Sequential mutation of a two-helix minibinder against UPF0738 protein D3H55_23215

The target was the UPF0738 protein D3H55_23215 from Bacillaceae, and the binder was a minibinder of 88 residues. The structures and binding outcomes described here were all calculated; none was measured in the laboratory.

Target sequence: MRKKIHLTKPDLLEEKLVLHSSDEVTESNLKPAGQVLVDSDNFSFVYFAESEEDYVLIHIQEECWEALKSAFEQKLPVFAGLGEIQFELEGLHHELEFLIENIEGNSNYGEEMVKKVEAVFLEKA
Starting design: GEEELVVVQTVTVTDERLKRLIIYGIFSLVQEDPSGEYDEIVLTAEKSKEDDEYKYTVTFIDEDGNEYTVDANPGTYVRLYQYAKEQQ

The predicted pose of the binder on its target:
């Protein structure tokens, strides 16, 4: 069974960005899998993490995107805040740069997704 | 029998870790539960000869050779294809 975590509450600190989840998280041993996909229907970036037996999908919701851009510009590490645990989203900046480049002007991702990504990450209205 | 399509990309994935990533990526985005085990997964992009429209599909092939094909969201397909090519 796949597990989903939704990050909806950005907290931009001086030394890092923490994206908090309101979901109940019971996983204690998450590791980055190094892949990020686009969910153009729900306007999220899906970061893959691994537990001992399966993938755990971390959805970075649209509410977090402005803070993500700021963190990348300031070269701050980005963490998922999962209750008492903070899990670093290693490789996220690199993967998002690639995805943003692919999404820019590319109607294959859907007009609304493209517009939202361009508005936040590329400052296009 | 629809419009004529020409295959412009294809890659076959047999790597176990990448197969699981594709299964989770495809089925989580369509809100289905990934439950099968597959020997091969084939990613295919086809282009219409009449316009610039693309059709992206993912075909899951089990150990008995049974095939299950789904249409893939372009954004999901493009990144999965790139991951598959990096394994070549």
């Amino acid at each position: 069974m796949r597990k989903k975590i939704h990050l909806t509450k950005p907290d931009l600190l001086e030394e890092k960005l923490v994206l908090h989840s309101s979901d109940e998280v019971t996983e204690s041993n998450l590791k980055p899998a190094g892949q990020v996909l686009v969910d153009s229907d729900n306007f999220s970036f899906v970061y893959f993490a691994e537990s001992e037996e399966d993938y755990v999908l971390i959805h970075i919701q649209e509410e977090c995107w402005e803070a993500l851009k700021s963190a990348f510009e300031q070269k701050l590490p980005v963490f998922a805040g999962l209750g008492e645990i903070q899990f670093e989203l290693e490789g996220l900046h690199h993967e998002l740069e690639f995805l943003i480049e692919n999404i820019e002007g590319n109607s294959n991702y859907g007009e609304e997704m493209v517009k939202k990504v361009e508005a936040v990450f590329l400052e296009k209205a | 029998g629809e419009e004529e399509l020409v295959v412009v990309q294809t890659v076959t994935v047999t790597d176990e870790r990448l197969k699981r990533l594709i299964i989770y990526g495809i089925f989580s985005l369509v809100q289905e539960d990934p439950s099968g085990e597959y020997d091969e997964i084939v990613l295919t992009a086809e282009k219409s000869k009449e316009d610039d429209e693309y059709k992206y599909t993912v075909t899951f092939i089990d150990e008995d050779g049974n095939e299950y094909t789904v249409d893939a969201n372009p954004g999901t397909y493009v990144r999965l294809y790139q991951y598959a090519k990096e394994q070549q």

The starting design was modelled with its two helices against the target. In helix 1, binder Arg17 and Arg20 formed salt bridges with target Glu50 and Asp54, while Leu21 and Tyr24 lay against a patch that included target Phe48 and Tyr55. In the loop after this helix, binder Asp33 paired with target Arg2. Helix 2 supplied Arg79, which lay over target Leu37, Phe98 and Leu99 and formed a salt bridge with Glu95, and Tyr83, which packed on Gln35 and Leu37 and hydrogen-bonded to Glu95 and the backbone of Val36. Just before helix 2, binder Asn73 hydrogen-bonded to target Ser40. Each mutant below was compared with the current lead, at first this design.

The first mutant carried V78I in helix 2, where binder Val78 only grazed target Tyr109. Predicted binding was unchanged, and the starting design remained the lead. Ile78 made the same faint contact, so the additional methylene group probably found little new surface.

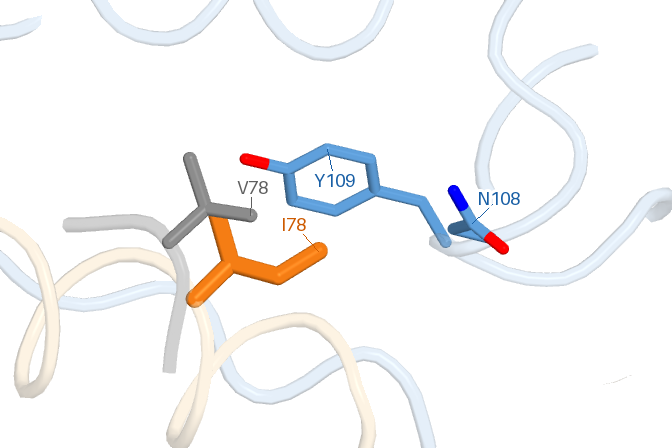
V78I in close-up, with the old side chain in gray, the new one in orange and target residues Asn108 and Tyr109 in blue. Here and below, any dashes link polar atoms that lie close in one sampled model; some don't hold up in repeat predictions, and the text doesn't count them.

The second mutant joined L21M + V78I. Binder Leu21, in helix 1, packed on target Gln35, Phe48 and Tyr55. The pair was predicted to bind better and became the current lead. Met21 kept Gln35 and Phe48 but lost Tyr55, while Ile78 now packed on Asn108 and Tyr109. Methionine's flexibility may have helped the helices settle, but L21M was not tested alone.

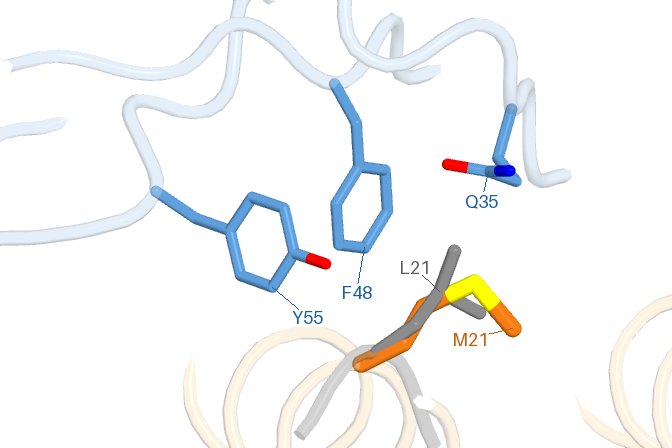
L21M in close-up, with target residues Gln35, Phe48 and Tyr55.

R20S + Y54W came next. Binder Arg20 held a salt bridge with target Asp54, and binder Tyr54, in the third strand, packed on target Asn108. The calculation ranked the mutant level with the lead, which stayed in place. Ser20 merely grazed target Tyr55, whereas Trp54 still packed on Asn108, as one aromatic residue replacing another might. The lost charge pair was either of little value or offset.

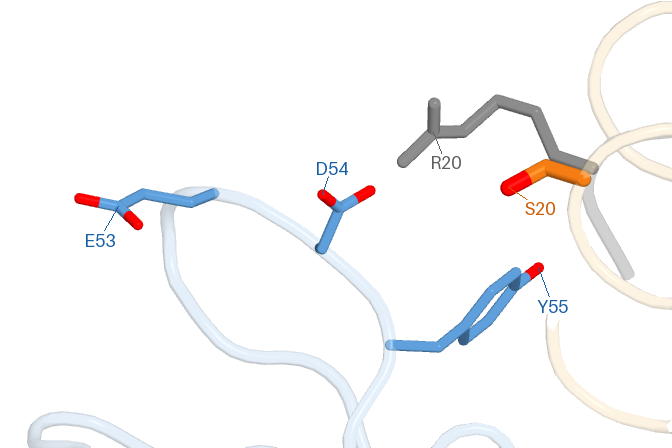
R20S in close-up, with target residues Glu53, Asp54 and Tyr55.

Q31D altered the loop after helix 1, at a position with no steady target contact. The mutant ranked better and was carried forward as the new lead. Asp31 also touched nothing on the target. Elsewhere, binder Asn73 gained packing on target Asp39 and a hydrogen bond to the backbone of Ser40, but the contacts do not show how a change at position 31 would produce this.

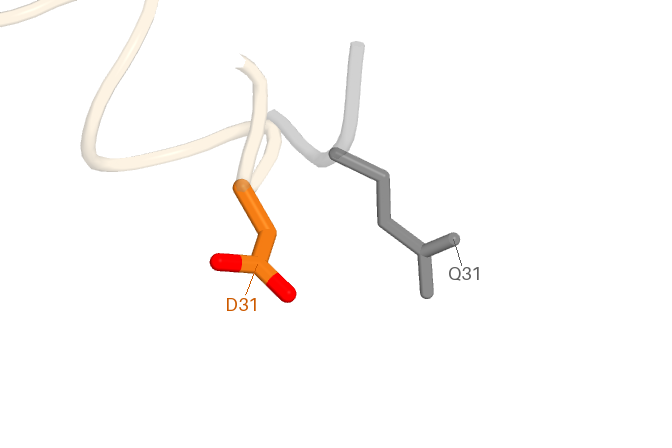
Q31D in close-up, where no target residue is close enough to be drawn.

The following mutant combined F27W + N73F. Binder Phe27, in helix 1, had no steady target contact; binder Asn73 hydrogen-bonded to target Asp39 and Ser40 and packed on Asp39 and Asp41. The calculation strongly disfavored the pair, and the lead was retained. Trp27 came only faintly near target Arg2, and Phe73 kept just its packing on Asp41. Phenylalanine cannot replace asparagine's hydrogen bonds, a likely part of the loss, although the two mutations were not separated.

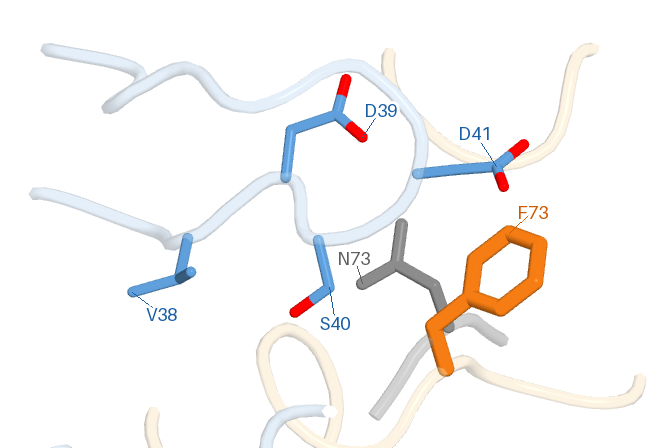
N73F in close-up, with target residues Val38, Asp39, Ser40 and Asp41.

E32R + R79P changed the loop and helix 2 together. Binder Glu32 lay at the edge of target Arg2, and binder Arg79 packed on Leu37, Phe98 and Leu99 while pairing with Glu95. Predicted binding was reduced, so neither mutation was kept. Arg32 had no steady contact, and Pro79 retained Leu37 and Leu99 but lost Phe98 and the salt bridge. Proline's lack of charge probably contributed, though E32R may have done so too.

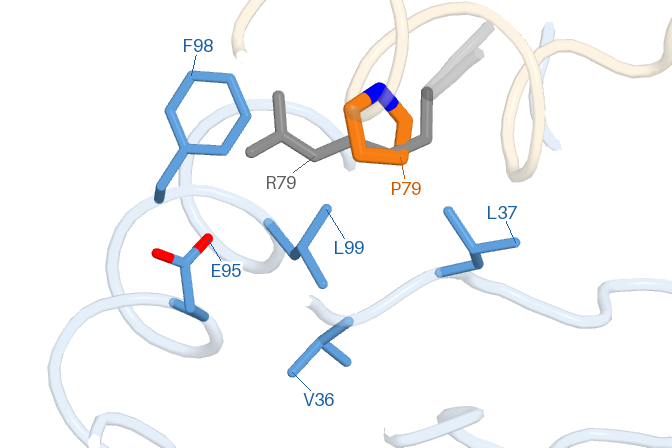
R79P in close-up, with target residues Val36, Leu37, Glu95, Phe98 and Leu99.

S28D + D51T was then applied. Binder Ser28, in helix 1, packed on target Leu57, and its backbone hydrogen-bonded to Lys4; binder Asp51 lay in a loop away from the target. This mutant was predicted to bind better and became the current lead. Asp28 kept both contacts, added packing on Lys4 and hydrogen-bonded to His59, while Thr51 still touched nothing. An acidic side chain plausibly suits the neighborhood of a lysine, but D51T was never tested separately.

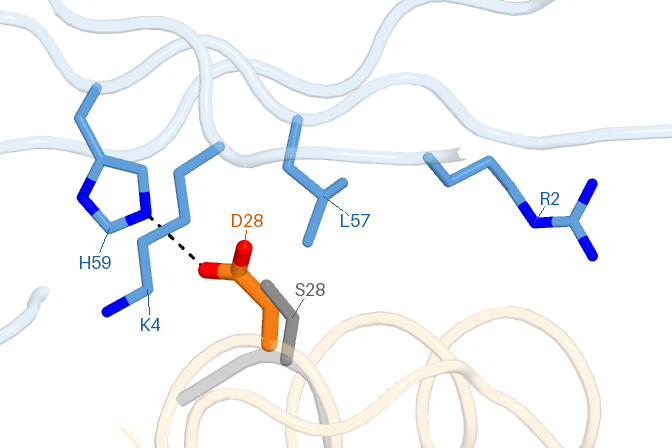
S28D in close-up, with target residues Arg2, Lys4, Leu57 and His59.

D15N + F27Y altered binder Asp15, in a loop, and Phe27, in helix 1, neither of which had a steady target contact. Predicted binding was essentially unchanged, and the lead stood. Asn15 remained clear of the target and Tyr27 only brushed Arg2, consistent with two positions lying largely outside the interface.

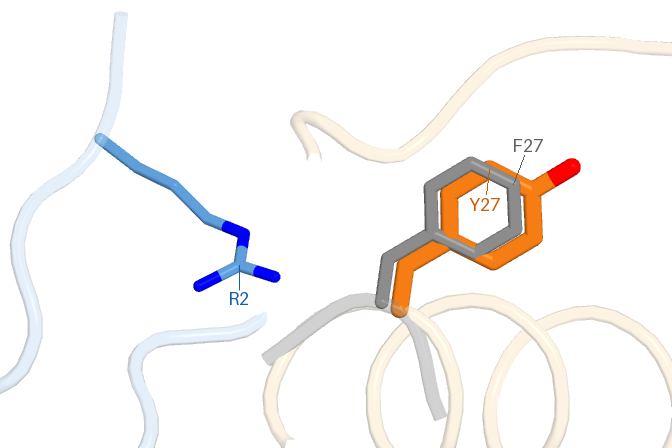
F27Y in close-up, with target residue Arg2.

Y83S was made alone in helix 2. Binder Tyr83 packed on target Gln35 and Leu37 and hydrogen-bonded to Glu95 and the backbone of Val36. The mutant ranked far worse and was set aside. Ser83 kept only a hydrogen bond to Gln35, and binder Asn73 exchanged its contacts with Asp39 and Ser40 for others at Val38 and Tyr109. Serine is probably too small to fill the space left by tyrosine.

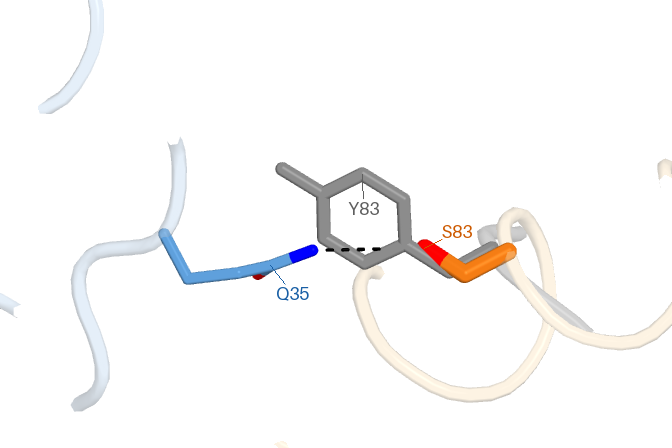
Y83S, with the old binder laid onto the new pose and target residue Gln35 drawn.

E40S replaced an acidic residue in the second strand of the binder, away from the target. It ranked about level with the lead, which did not change. Ser40 of the binder also made no contact. Binder Tyr24 gained packing on target Leu57 while binder Arg20 lost its salt bridge with Asp54, two shifts that may have balanced.

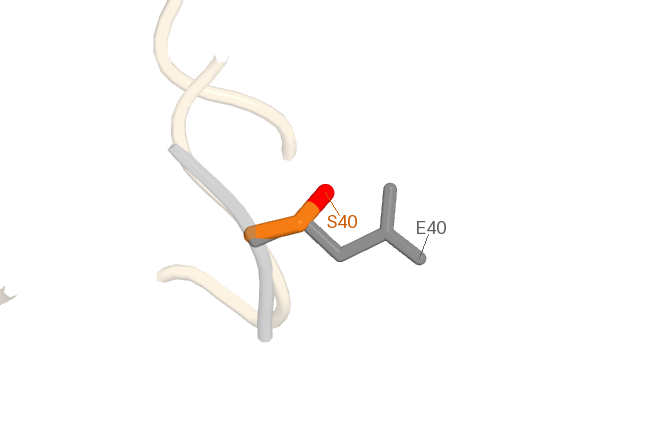
E40S in close-up, where no target residue is close enough to be drawn.

R20H + Y83K touched both helices. Binder Arg20 paired with target Asp54, hydrogen-bonded to the backbone of Glu53 and packed on Tyr55, while binder Tyr83 had the contacts described for Y83S. The calculation found no meaningful difference, and the lead was kept. His20 lost only the salt bridge; Lys83 was left with a hydrogen bond to Gln35, much like Ser83. Lysine's greater length may explain why it was tolerated, but the contacts do not settle the matter.

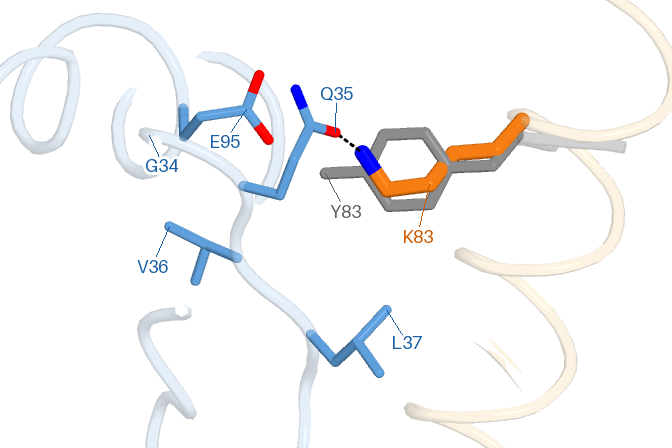
Y83K in close-up, with target residues Gly34, Gln35, Val36, Leu37 and Glu95.

F27Y + D52G again changed binder Phe27, this time with Asp52 in the third strand; neither had a steady target contact. Predicted binding was unchanged, and the lead was not replaced. Tyr27 and Gly52 were likewise free of the target, which fits the flat result.

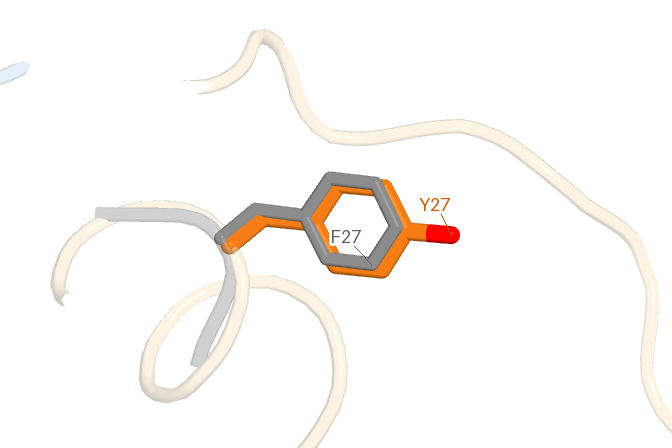
F27Y in close-up, where no target residue is close enough to be drawn.

F27Y + V30W placed a second change near the end of helix 1, where binder Val30 had no steady target contact. The pair was heavily disfavored by the calculation, and the lead remained. Tyr27 grazed Arg2 and Trp30 touched nothing steadily, while contacts from binder Asn73 to Asp39 and from Pro74 to Tyr109 were lost. Since F27Y had been neutral in two other pairs, the bulk of Trp30 is the likelier cause, though V30W was not tested alone.

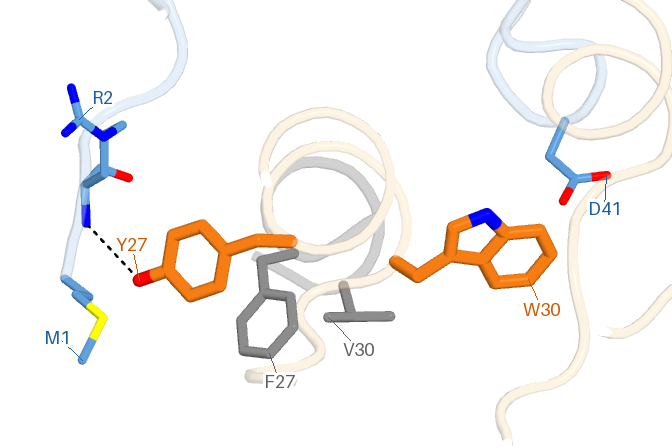
F27Y and V30W in close-up, with target residues Met1, Arg2 and Asp41.

D33L + P34E altered two neighboring binder loop residues, each lying only lightly against target Arg2. The mutant ranked worse, and the lead was left as it was. Neither Leu33 nor Glu34 kept a steady contact. Leucine cannot offer aspartate's attraction to an arginine, and the new glutamate apparently did not compensate.

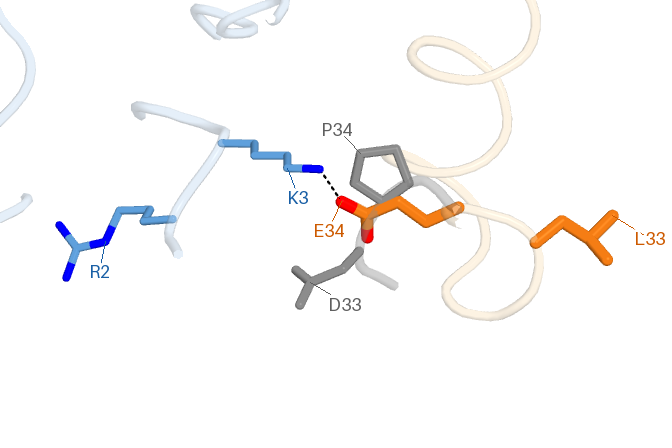
D33L and P34E in close-up, with target residues Arg2 and Lys3.

D28F returned to helix 1 as a single mutation. Binder Asp28 packed on target Lys4 and Leu57, hydrogen-bonded to His59 and made a backbone hydrogen bond to Lys4. The change was predicted to bind worse, so Asp28 stayed. Phe28 kept the backbone bond and Leu57 but lost His59 and the packing on Lys4, probably because it has neither charge nor a polar group.

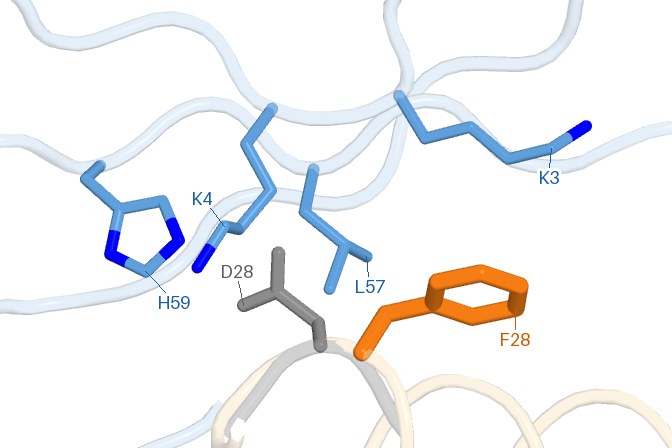
D28F in close-up, with target residues Lys3, Lys4, Leu57 and His59.

M21K + L29V changed two helix 1 residues. Binder Met21 packed on target Gln35 and Phe48, and binder Leu29 on Asp39. Predicted binding was reduced, and the lead held. Lys21 actually gained contacts, including Tyr55 and hydrogen bonds to Gln35 and the backbone of Ala33, so they do not explain the decline. Val29 only skimmed Asp39; its smaller size may have contributed.

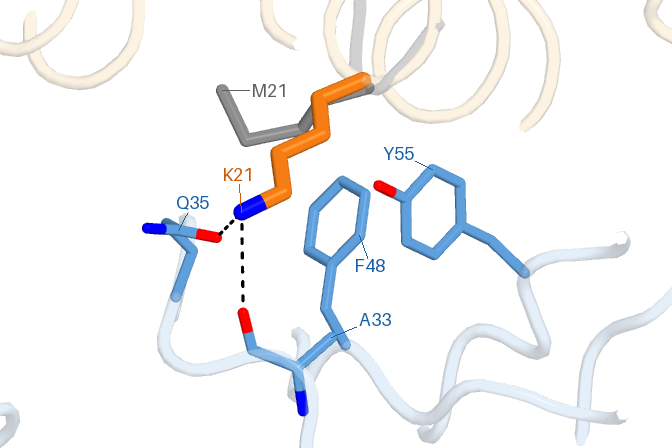
M21K in close-up, with target residues Ala33, Gln35, Phe48 and Tyr55.

Y24N + R79M altered one central residue in each helix. Binder Tyr24 packed on target Asp54 and Tyr55 and hydrogen-bonded to Asp54; binder Arg79 packed on Leu37, Phe98 and Leu99 and paired with Glu95. The mutant ranked far worse, leaving the lead in place. No reliable arrangement of the complex emerged, so new contacts cannot be read. Losing an aromatic ring and a positive charge together probably weakened both helices' hold, but their shares are unknown.

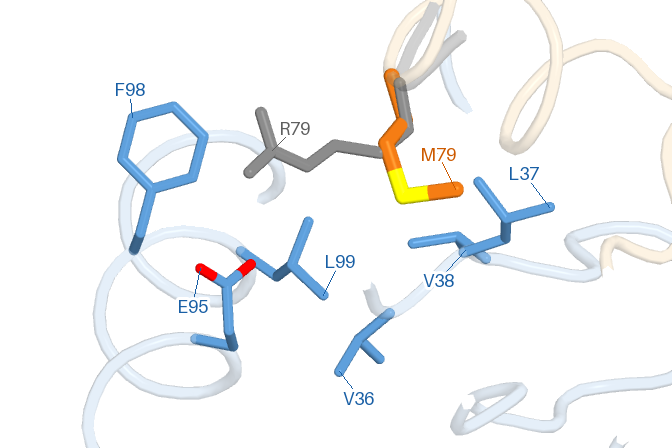
R79M, with the variant laid onto the earlier design's pose and target residues Val36, Leu37, Val38, Glu95, Phe98 and Leu99 drawn.

N73D + T76I affected the start of helix 2. Binder Asn73 hydrogen-bonded to target Asp39 and Ser40, and binder Thr76 bonded to the backbone of Val38 through both its side chain and its own backbone. The pair was disfavored by the calculation and not adopted. Asp73 kept hydrogen bonds around Ser40 but sat near Asp39 and Asp41, where like charges should repel. Ile76 packed on Leu37 and Val38 but lost its side-chain hydrogen bond.

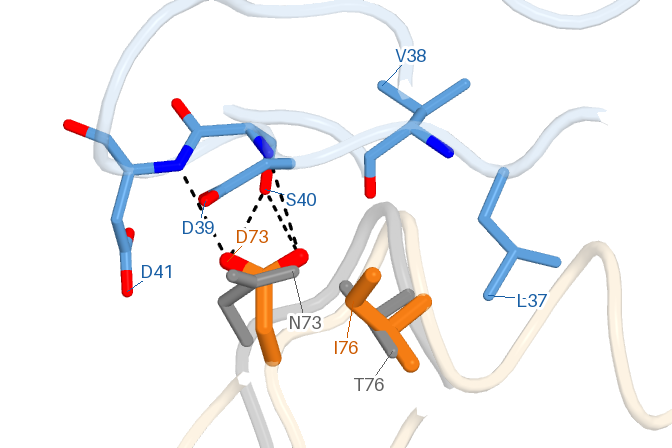
N73D and T76I in close-up, with target residues Leu37, Val38, Asp39, Ser40 and Asp41.

G75S + Y83P also fell in helix 2. Binder Gly75 made a backbone hydrogen bond to target Ser40, and binder Tyr83 retained its contacts with Gln35, Val36, Leu37 and Glu95. Predicted binding was far worse, and the lead was unchanged. The model again gave no dependable placement. Proline tends to disrupt helices and lacks tyrosine's polar group, a plausible cause, although G75S was not isolated.

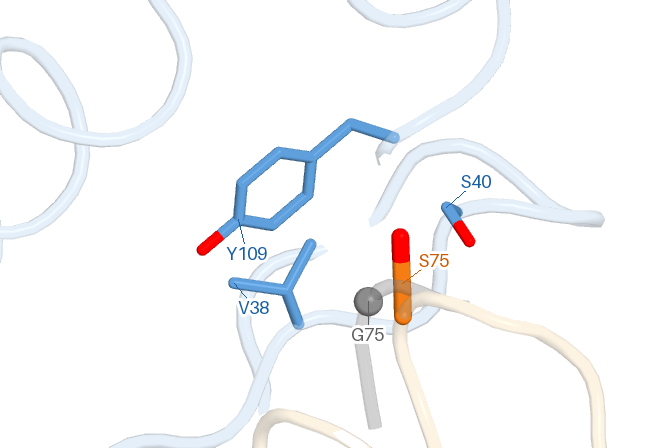
G75S, with the variant laid onto the earlier design's pose and target residues Val38, Ser40 and Tyr109 drawn.

The best design overall was therefore the lead carrying L21M, V78I, Q31D, S28D and D51T, which ranked far better than the starting design.

Final design: GEEELVVVQTVTVTDERLKRMIIYGIFDLVDEDPSGEYDEIVLTAEKSKETDEYKYTVTFIDEDGNEYTVDANPGTYIRLYQYAKEQQ

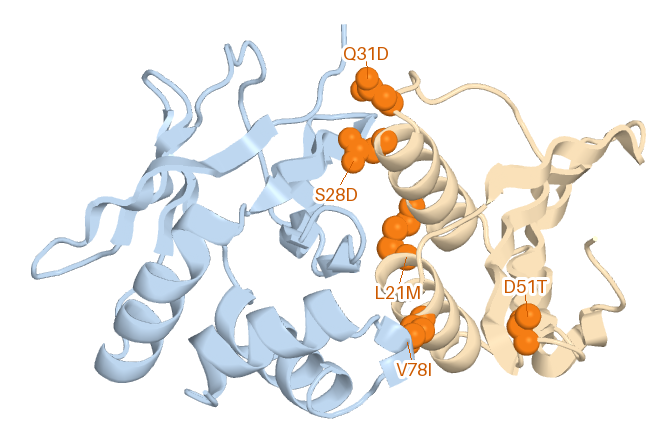
The whole final complex, with the target in pale blue, the binder in pale orange and the side chains that differ from the start shown as orange spheres.

Taken together, the predictions favor a binder that lays two helices on this target. In helix 2, position 83 needs a side chain with reach: tyrosine served well, lysine was tolerated alongside R20H, and serine alone was costly. Position 79 appears to want arginine, which can cover Leu37, Phe98 and Leu99 while pairing with Glu95, though both replacements were tested in company. Isoleucine at 78 was neutral alone and part of an improvement with L21M.

In helix 1, an acidic residue suits position 28, near Lys4 and His59; phenylalanine there was worse. Methionine is favored at 21 and tyrosine at 24, with less certainty because their changes were paired. Arginine at 20 makes good contacts, yet its charge seems dispensable, since two paired replacements were neutral. Position 73, beside Asp39 and Asp41, seems best served by a neutral side chain that can hydrogen-bond, such as asparagine.

The predictions advise against proline in helix 2, added negative charge beside the target's acidic loop, and, more tentatively, a bulky tryptophan at 30. The gain with Q31D remains unexplained by contacts, a reminder that residues outside the interface can also matter to the calculation.